# Side-chain changes in a minibinder against an F-box protein

The starting design was a 70-residue minibinder with three helices, modelled against an F-box domain-containing protein from Chloropicon roscoffensis. Its first helix lay along a largely aromatic surface, flanked by its N-terminal loop and second helix.

Starting design: MPDFDIDFSPDAHLGPDTLFKMMMLIMVAGPDNPKLAKDAEKALNKYNKEGSDDTKEKLLKAMKKLDEAA

Target: MVSTKRRRRGKGTDTEPALVKALRQENEELREESARSREEIEGLKLRIAKLEAECKTSQEDEKEVKLPTEVWAIIAGKLDENDVCSFALVSKQLREAQVLAGRKLVTRPCSRFGYSVNFFTEDWCAYWSRKFNVHHTDPEVIKRVLYVAAYKGYLEVFKKYWSQGPQEKLSKLWDENTCHWAAYGGHLEVIKWLRAKGCPWGEVTSRSAALGGHLEVLQWMRAQDPPCPWTSDVCYRAASEGHLDILRWARSQGCPWNEEVTCAAAKGGHLKVLNWLIKEGCPYDKSKCRGAAVRGGECARKVLEWLDD

In silico complex, binder last:
């Protein structure tokens, strides 16, 4: 990435009058007066979203809001932590603005108190579907937006893209990876929709549901005709992540397993899973499991201690 | 500079959160590093498809290059 910042002297570029532009200018003035609470930032976010909705009802989506990078940097400096990555993804200019504002791109805040940082909110993905529309956007960018929407469960984003163009072009924008991201995220309604549109799936999709801990999704996928295929990878991934409910169910359905499954539980530090596997007769090599637990580091310390007992 | 707290060690655990972090790094670092982002995305997709030690090693290498360039 070109990390050098582009400095602007406050002069605007080719700007066009727009409702969204007017609101962002108003928000610039308010920022200069007060850098206050999270509540003010939420208010600005809501006003931007409302103005964008008004632009959609009164003006064509093809026009882009143009602001100087320095203005975007002020906006970026006031973003909620959840919005920083989404903002930076919009364009190279906004990425530069995020850098100028000194904001880090983090995927998870370090709060123990129940902050769930919801990067890439549905509102941001909806905005991206307008900004990165099928007529003017590199398909690779659209695929990435759809991977995010799949992982987060934002079905309406898929529908917004579906409405934009010829269906044969749109069906090429999702692939087996789109389905596996939806399975990772546990979003059954997205998977159902994608399957109805011909999105391919396979063993990776089953593995992804197991890796993500989404028993209901895996059960639905196996109930289809033909069933989504699976291999011992389902058991392996469920064990590696400690998803005992999936592991028990998959075995009751005949999912194969081998000693790599016990090693996966050991490396992941999942002593309860490892004990269950051994009791149920899963192949087990104590020396290999110990080696796996060593490679698991601190998270596998209890397993290593148990094995050395 | 992105700070996604990604473990690039050869024994890194590639759970769902880590794989999503890698995808996010590709997305946010990609506009400034298009070739590296393309290579990283190919490696991610191949790892997701095959899940082998070889594809894991290639993924970690590609992601580390992208992270260092960002």
């Amino acid at each position: 990435m070109v990390s050098t910042k582009r400095r602007r002297r406050g002069k605007g570029t080719d700007t066009e009058p727009a409702l969204v532009k007017a609101l962002r200018q108003e928000n610039e003035e308010l920022r200069e007066e007060s850098a206050r609470s999270r509540e003010e930032i939420e208010g600005l976010k809501l006003r931007i979203a409302k103005l964008e909705a008004e632009c959609k009802t009164s003006q064509e989506d093809e026009k882009e809001v143009k602001l100087p990078t320095e203005v975007w940097a002020i906006i970026a400096g006031k973003l909620d932590e959840n919005d920083v990555c989404s903002f930076a993804l919009v364009s190279k200019q906004l990425r530069e603005a995020q850098v100028l504002a000194g904001r880090k791109l983090v995927t998870r805040p370090c709060s123990r108190f129940g902050y769930s940082v919801n990067f890439f909110t549905e509102d941001w993905c909806a905005y991206w579907s307008r900004k990165f529309n099928v007529h003017h956007t590199d398909p690779e960018v659209i695929k990435r937006v759809l991977y995010v929407a799949a992982y987060k469960g934002y079905l309406e984003v898929f529908k917004k893209y579906w409405s934009q163009g010829p269906q044969e072009k749109l069906s090429k924008l999702w692939d087996e990876n789109t389905c596996h991201w939806a399975a990772y995220g546990g979003h059954l309604e997205v998977i159902k929709w994608l399957r109805a549109k011909g999105c391919p799936w396979g063993e990776v999709t089953s593995r992804s549901a197991a890796l993500g801990g989404h028993l209901e999704v895996l059960q639905w996928m196996r109930a289809q005709d033909p069933p989504c295929p699976w291999t011992s990878d389902v058991c392996y991934r469920a064990a590696s992540e400690g998803h005992l409910d999936i592991l028990r169910w998959a075995r009751s359905q005949g999912c194969p397993w081998n000693e790599e499954v016990t090693c996966a539980a050991a490396k992941g530090g999942h002593l309860k899973v490892l004990n269950w596997l051994i009791k149920e007769g899963c192949p087990y090599d104590k020396s290999k499991c110990r080696g796996a637990a060593v490679r698991g580091g601190e998270c596998a310390r209890k397993v290593l201690e148990w094995l050395d007992d | 500079m992105p700070d996604f707290d990604i473990d690039f060690s050869p024994d890194a655990h590639l759970g769902p959160d880590t794989l999503f972090k890698m995808m996010m790094l590709i997305m946010v670092a990609g506009p400034d590093n298009p070739k590296l982002a393309k290579d990283a995305e190919k490696a991610l997709n191949k790892y997701n498809k095959e899940g082998s030690d070889d594809t894991k090693e290639k993924l970690l290498k590609a992601m580390k290059k992208l992270d260092e360039a960002a």

On the binder's helix 1, L19, F20, M23 and M24 met a surface that included target F120, Y147, Y151, W181 and Y184. On helix 2, E41 formed a salt bridge with target R144, and N48 hydrogen-bonded to target H180 and Y184. All structures and outcomes described here were computed, and none was confirmed by experiment.

## F20A + N48I + G51Y

F20A + N48I + G51Y was predicted to impair binding, leaving the starting design as the running best. Alanine removed the ring that had rested against target F120, Y151 and W181, isoleucine could not supply N48's side-chain hydrogen bonds, and tyrosine added bulk to a loop. No reliable complex emerged, and the effects could not be separated.

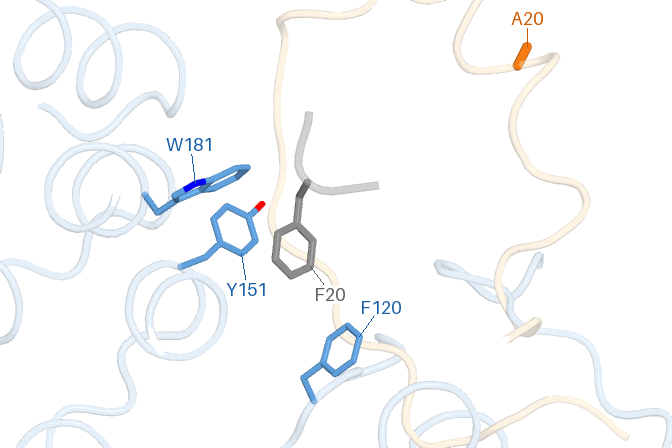
F20A, overlaid on the earlier pose, beside target F120, Y151 and W181, with the old side chain gray, the new one orange and target residues blue. Here and below, any dashes link polar atoms that lie close in one sampled model; a bond that most other predictions lack is treated as absent in the text.

## P16H

P16H lowered predicted affinity and was discarded. The proline, in helix 1, had touched target L211 and E241. Histidine is larger and more polar, but the candidate's placement was too uncertain to reveal a cause.

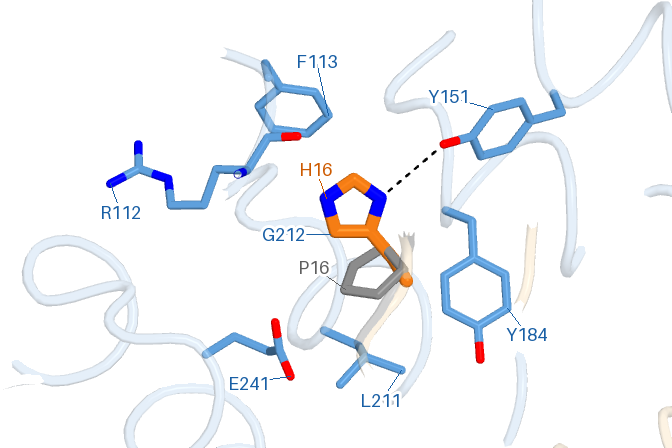
P16H among target residues including Y151, Y184, L211 and E241.

## P2I + P16H

P2I + P16H was predicted to improve binding and became the running best. H16 now hydrogen-bonded to target Y151 and lay against Y184, L211 and G212. Binder I2 kept the proline's contact with target L105, while neighbouring M1 gained a backbone hydrogen bond to that residue. Since P16H alone had been unfavorable, P2I apparently made the difference, perhaps by settling the N-terminal loop.

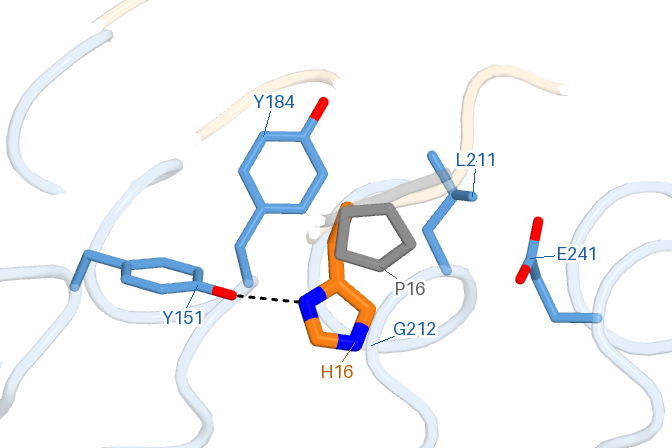
P16H with target Y151, Y184, L211, G212 and E241.

## L14F + V28H

L14F + V28H was expected to be a much weaker binder and was set aside. Binder L14 had only grazed target L211, while V28 had met target L105. A polar histidine may have suited that nonpolar contact poorly, although no dependable pose was available to check this.

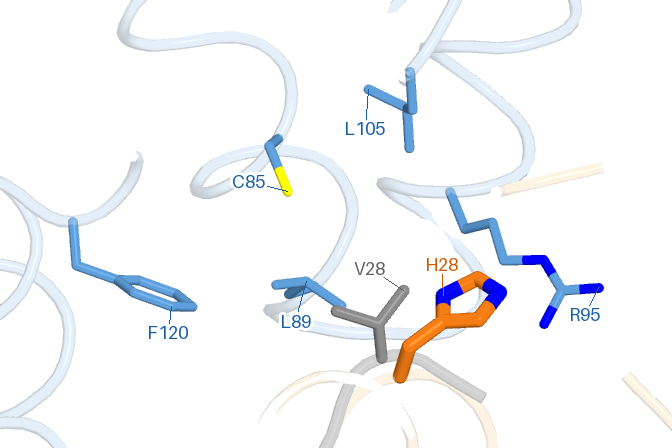
V28H near target C85, L89, R95, L105 and F120.

## F4Q + N48Y

Predicted affinity was lower with F4Q + N48Y, and neither change was kept. Binder F4 had nestled against target C85, L105, V106 and T107, whereas glutamine scarcely reached the surface. Y48 traded side-chain hydrogen bonds for packing against target H180, W181 and Y184. The loss in the loop may have outweighed any benefit on helix 2.

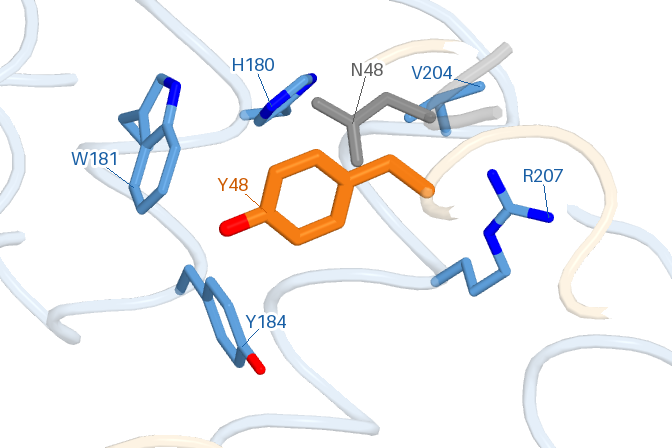
N48Y beside target H180, W181, Y184, V204 and R207.

## D17P + E41M + K49H

D17P + E41M + K49H was predicted to impair binding severely and was rejected. The replaced residues had provided a hydrogen bond to target Y151, the salt bridge to R144 and contact with V204, respectively. Proline might also have disturbed helix 1, but the complex could not be modelled with confidence.

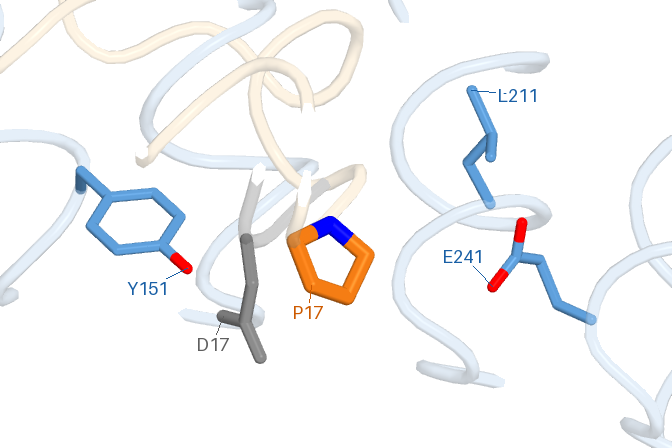
D17P, overlaid on the earlier pose, near target Y151, L211 and E241.

## M23L

M23L raised predicted affinity and was carried forward. Leucine touched the same target residues as methionine: Y147, V148 and W181. Binder L19 gained contact with target W181 and binder M27 with target V145, although N48 lost its hold on target H180. The branched, less flexible side chain plausibly seated helix 1 better on this hydrophobic patch.

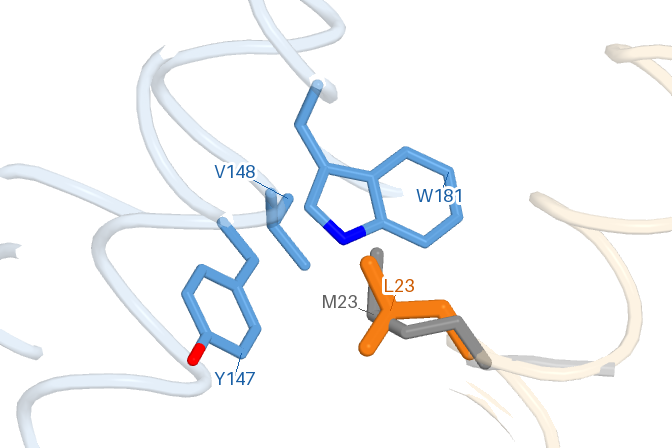
M23L against target Y147, V148 and W181.

## M24A + M27V + N48F

M24A + M27V + N48F was expected to be a stronger binder and became the running best. The smaller A24 and V27 retained contact only with target F120 and R144, respectively. F48 gave up a hydrogen bond to target Y184 but spread across H180, W181, Y184 and L211, a ring-rich surface chemically suited to phenylalanine. Binder H16 also gained hydrogen bonds to target Y184 and G212. This candidate alone could not apportion the credit.

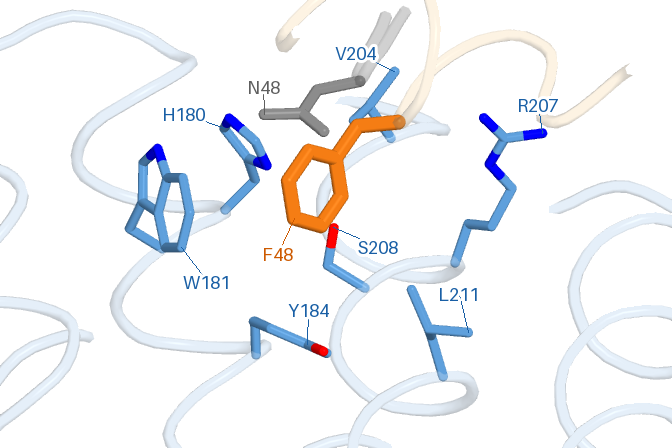
N48F among target residues including H180, W181, Y184 and L211.

## E68D

E68D was predicted to improve binding and was retained. Neither residue at this helix 3 position made a persistent contact with the target. Binder Y47 gained a backbone hydrogen bond to target R237 as F48 lost one to target R207, but these distant differences did not clearly explain the result.

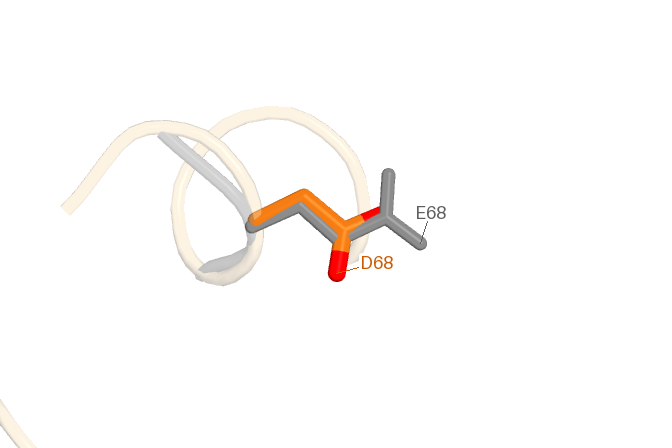
E68D, with the old binder overlaid on the new pose and no target residue close enough to draw.

## F4H + I26Q + V28Y

Predicted affinity was far lower with F4H + I26Q + V28Y, so the running best stood. H4 touched target T107, Q26 largely lost isoleucine's contact with target R144, and Y28 kept target L89 while exchanging F120 for L105. The binder also shifted, possibly because helix 1 accommodated the added bulk and polarity poorly.

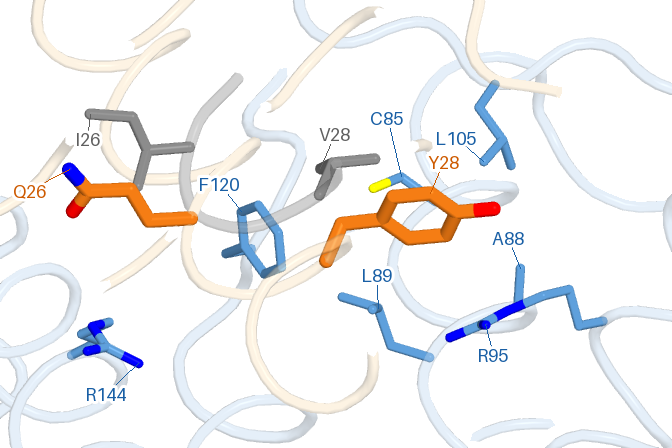
V28Y and I26Q with target residues including L89, L105, F120 and R144.

## M1S

M1S was predicted to impair binding greatly and was dropped. Methionine had merely brushed target L105, and serine made similarly faint contact with target R95. The binder moved, and Y47 lost its backbone bond to target R237. The terminal contacts themselves did not account for so large an effect.

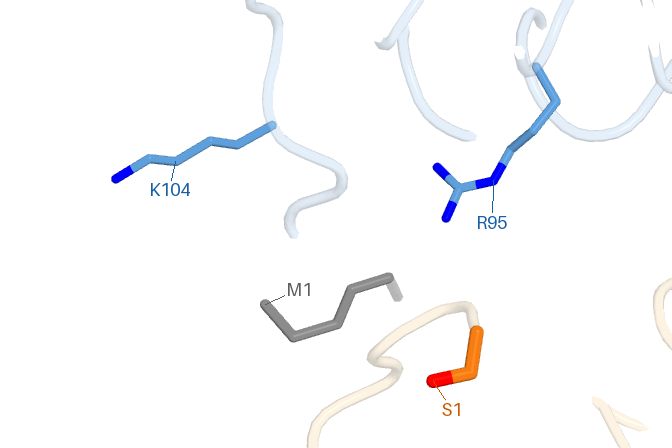
M1S near target R95 and K104.

## F48N

The reversion F48N gave a far lower predicted affinity, and phenylalanine stayed. Asparagine recovered hydrogen bonds to target Y184 and R207 but surrendered packing against H180, W181 and L211. Binder H16 also lost its bonds to target Y184 and G212. This single change isolated position 48, suggesting that broad aromatic contact was worth more here than asparagine's polar bonds.

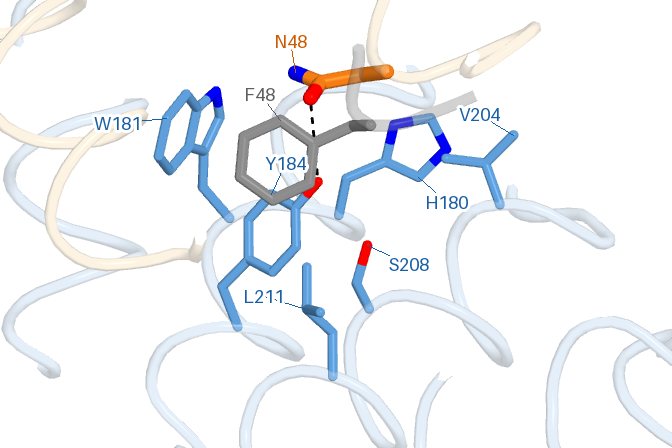
F48N with target residues including H180, W181, Y184 and L211.

## D3N + Y47W + T55S

D3N + Y47W + T55S was expected to be a stronger binder and became the running best. W47 preserved the backbone bond to target R237 and added contact with L211. N3 lost aspartate's backbone bond to target T107, and position 55 still had no lasting contact. Tryptophan's larger ring offered a plausible explanation, but it was never tested alone.

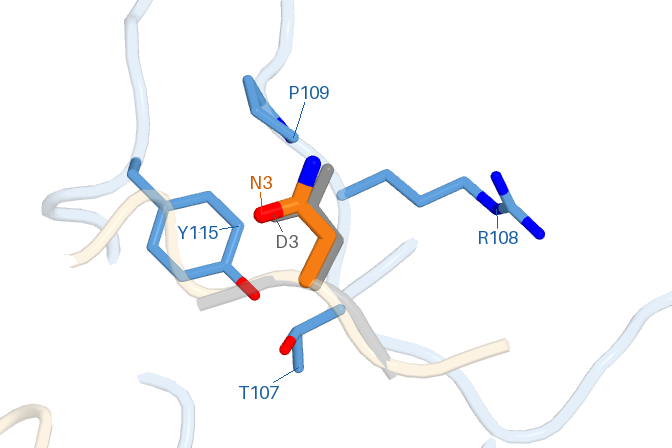
D3N beside target T107, R108, P109 and Y115.

## F4K + L23I + F48G

F4K + L23I + F48G sharply reduced predicted affinity and was discarded. Glycine removed the ring covering target H180, W181, Y184 and L211, a loss consistent with the F48N result. However, lysine also introduced charge where F4 had met target T107, and isoleucine altered the branching at position 23. No trustworthy pose was obtained.

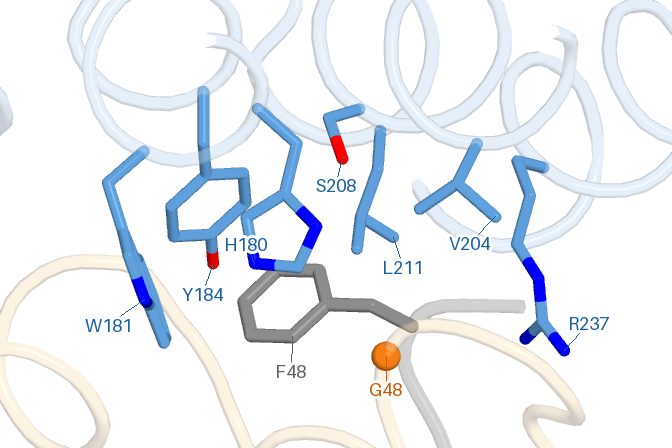
F48G among target residues including H180, W181, Y184 and L211.

## A37P + E41Q + E50D

A37P + E41Q + E50D was expected to be a far weaker binder and was not kept. Binder A37 and E50 had made only marginal contacts, whereas E41 had paired with target R144. Proline could have disrupted helix 2, and glutamine removed the pairing charge, but the candidate's position on the target remained unresolved.

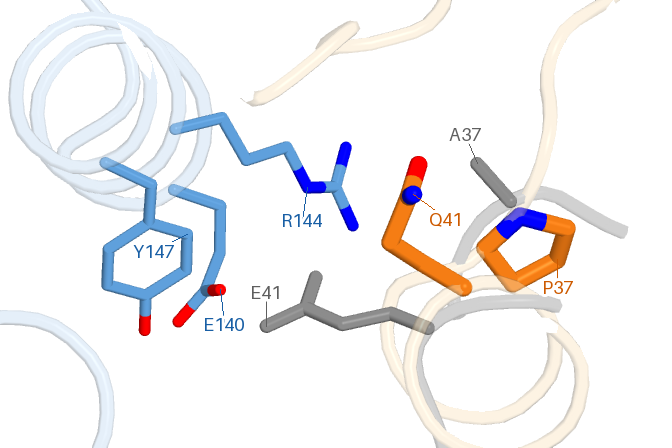
E41Q and A37P, overlaid on the earlier pose, near target E140, R144 and Y147.

## E41Q

E41Q alone was predicted to impair binding severely and was also rejected. Glutamine lay against target Y147 instead of bridging to R144. The binder shifted, losing hydrogen bonds from H13 and H16 to target E241 and G212. Because glutamine closely matches glutamate in size, the charge probably mattered, with attraction to target R144 outweighing repulsion from nearby E140.

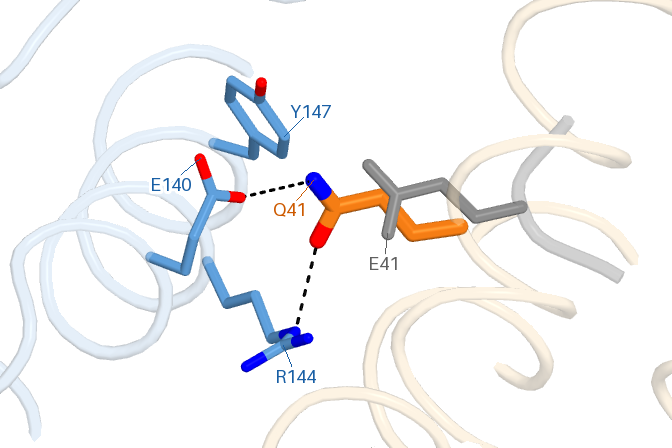
E41Q beside target E140, R144 and Y147.

## I26E + E41G + L44Y

Predicted affinity was much lower with I26E + E41G + L44Y, leaving the running best unchanged. Glycine removed the salt bridge, glutamate replaced a nonpolar contact with target R144, and tyrosine enlarged a residue lying against target W181. The new acid evidently did not rescue the combination, for which no convincing pose emerged.

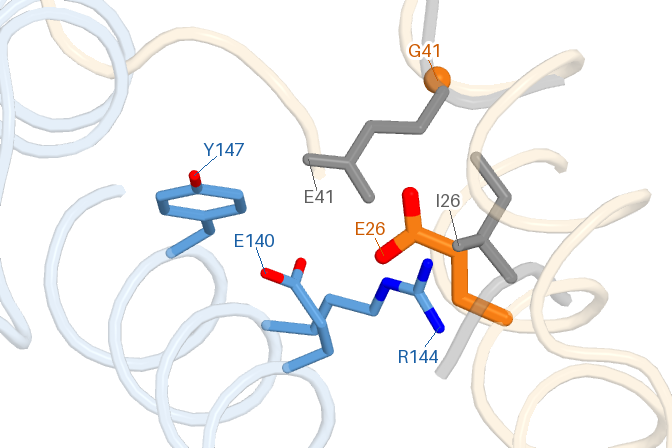
E41G and I26E, overlaid on the earlier pose, near target E140, R144 and Y147.

## The final design and the target's preferences

The best design overall carried P2I + D3N + P16H + M23L + M24A + M27V + Y47W + N48F + T55S + E68D. Its interface was modelled confidently, and its predicted affinity was far higher than that of the starting design.

Final design: MINFDIDFSPDAHLGHDTLFKMLALIVVAGPDNPKLAKDAEKALNKWFKEGSDDSKEKLLKAMKKLDDAA

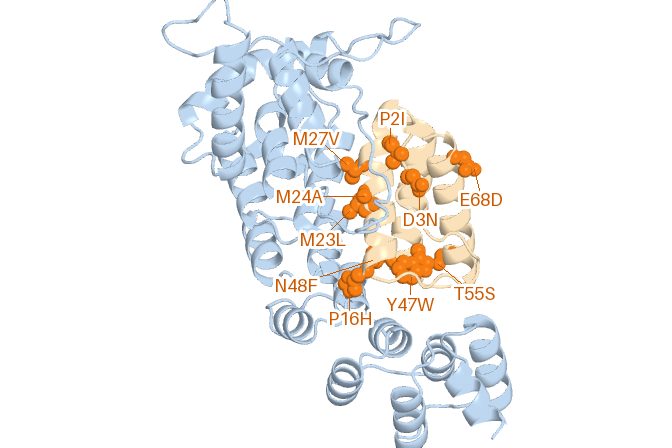
The final complex, with the target pale blue, the binder pale orange and side chains that differ from the start as orange spheres.

The predictions favored a binder with phenylalanine at 48 across target H180, W181, Y184 and L211, glutamate at 41 opposite target R144, and leucine at 23 against target Y147, V148 and W181. Single changes supported all three. Less direct evidence favored an aromatic residue at 20 against target F120 and Y151, tryptophan at 47 beside target L211, and a hydrogen-bonding histidine at 16 when accompanied by isoleucine at 2. Compact aliphatic residues at binder positions 24, 26, 27 and 28 completed the contacts around target F120 and R144.

The predictions disfavored removing the ring at 48, neutralizing 41 and, for unclear reasons, replacing M1 with serine. New helical prolines, polar residues at 4 or 26, and bulky rings at 28 appeared only in unfavorable combinations, so the case for avoiding each remained tentative.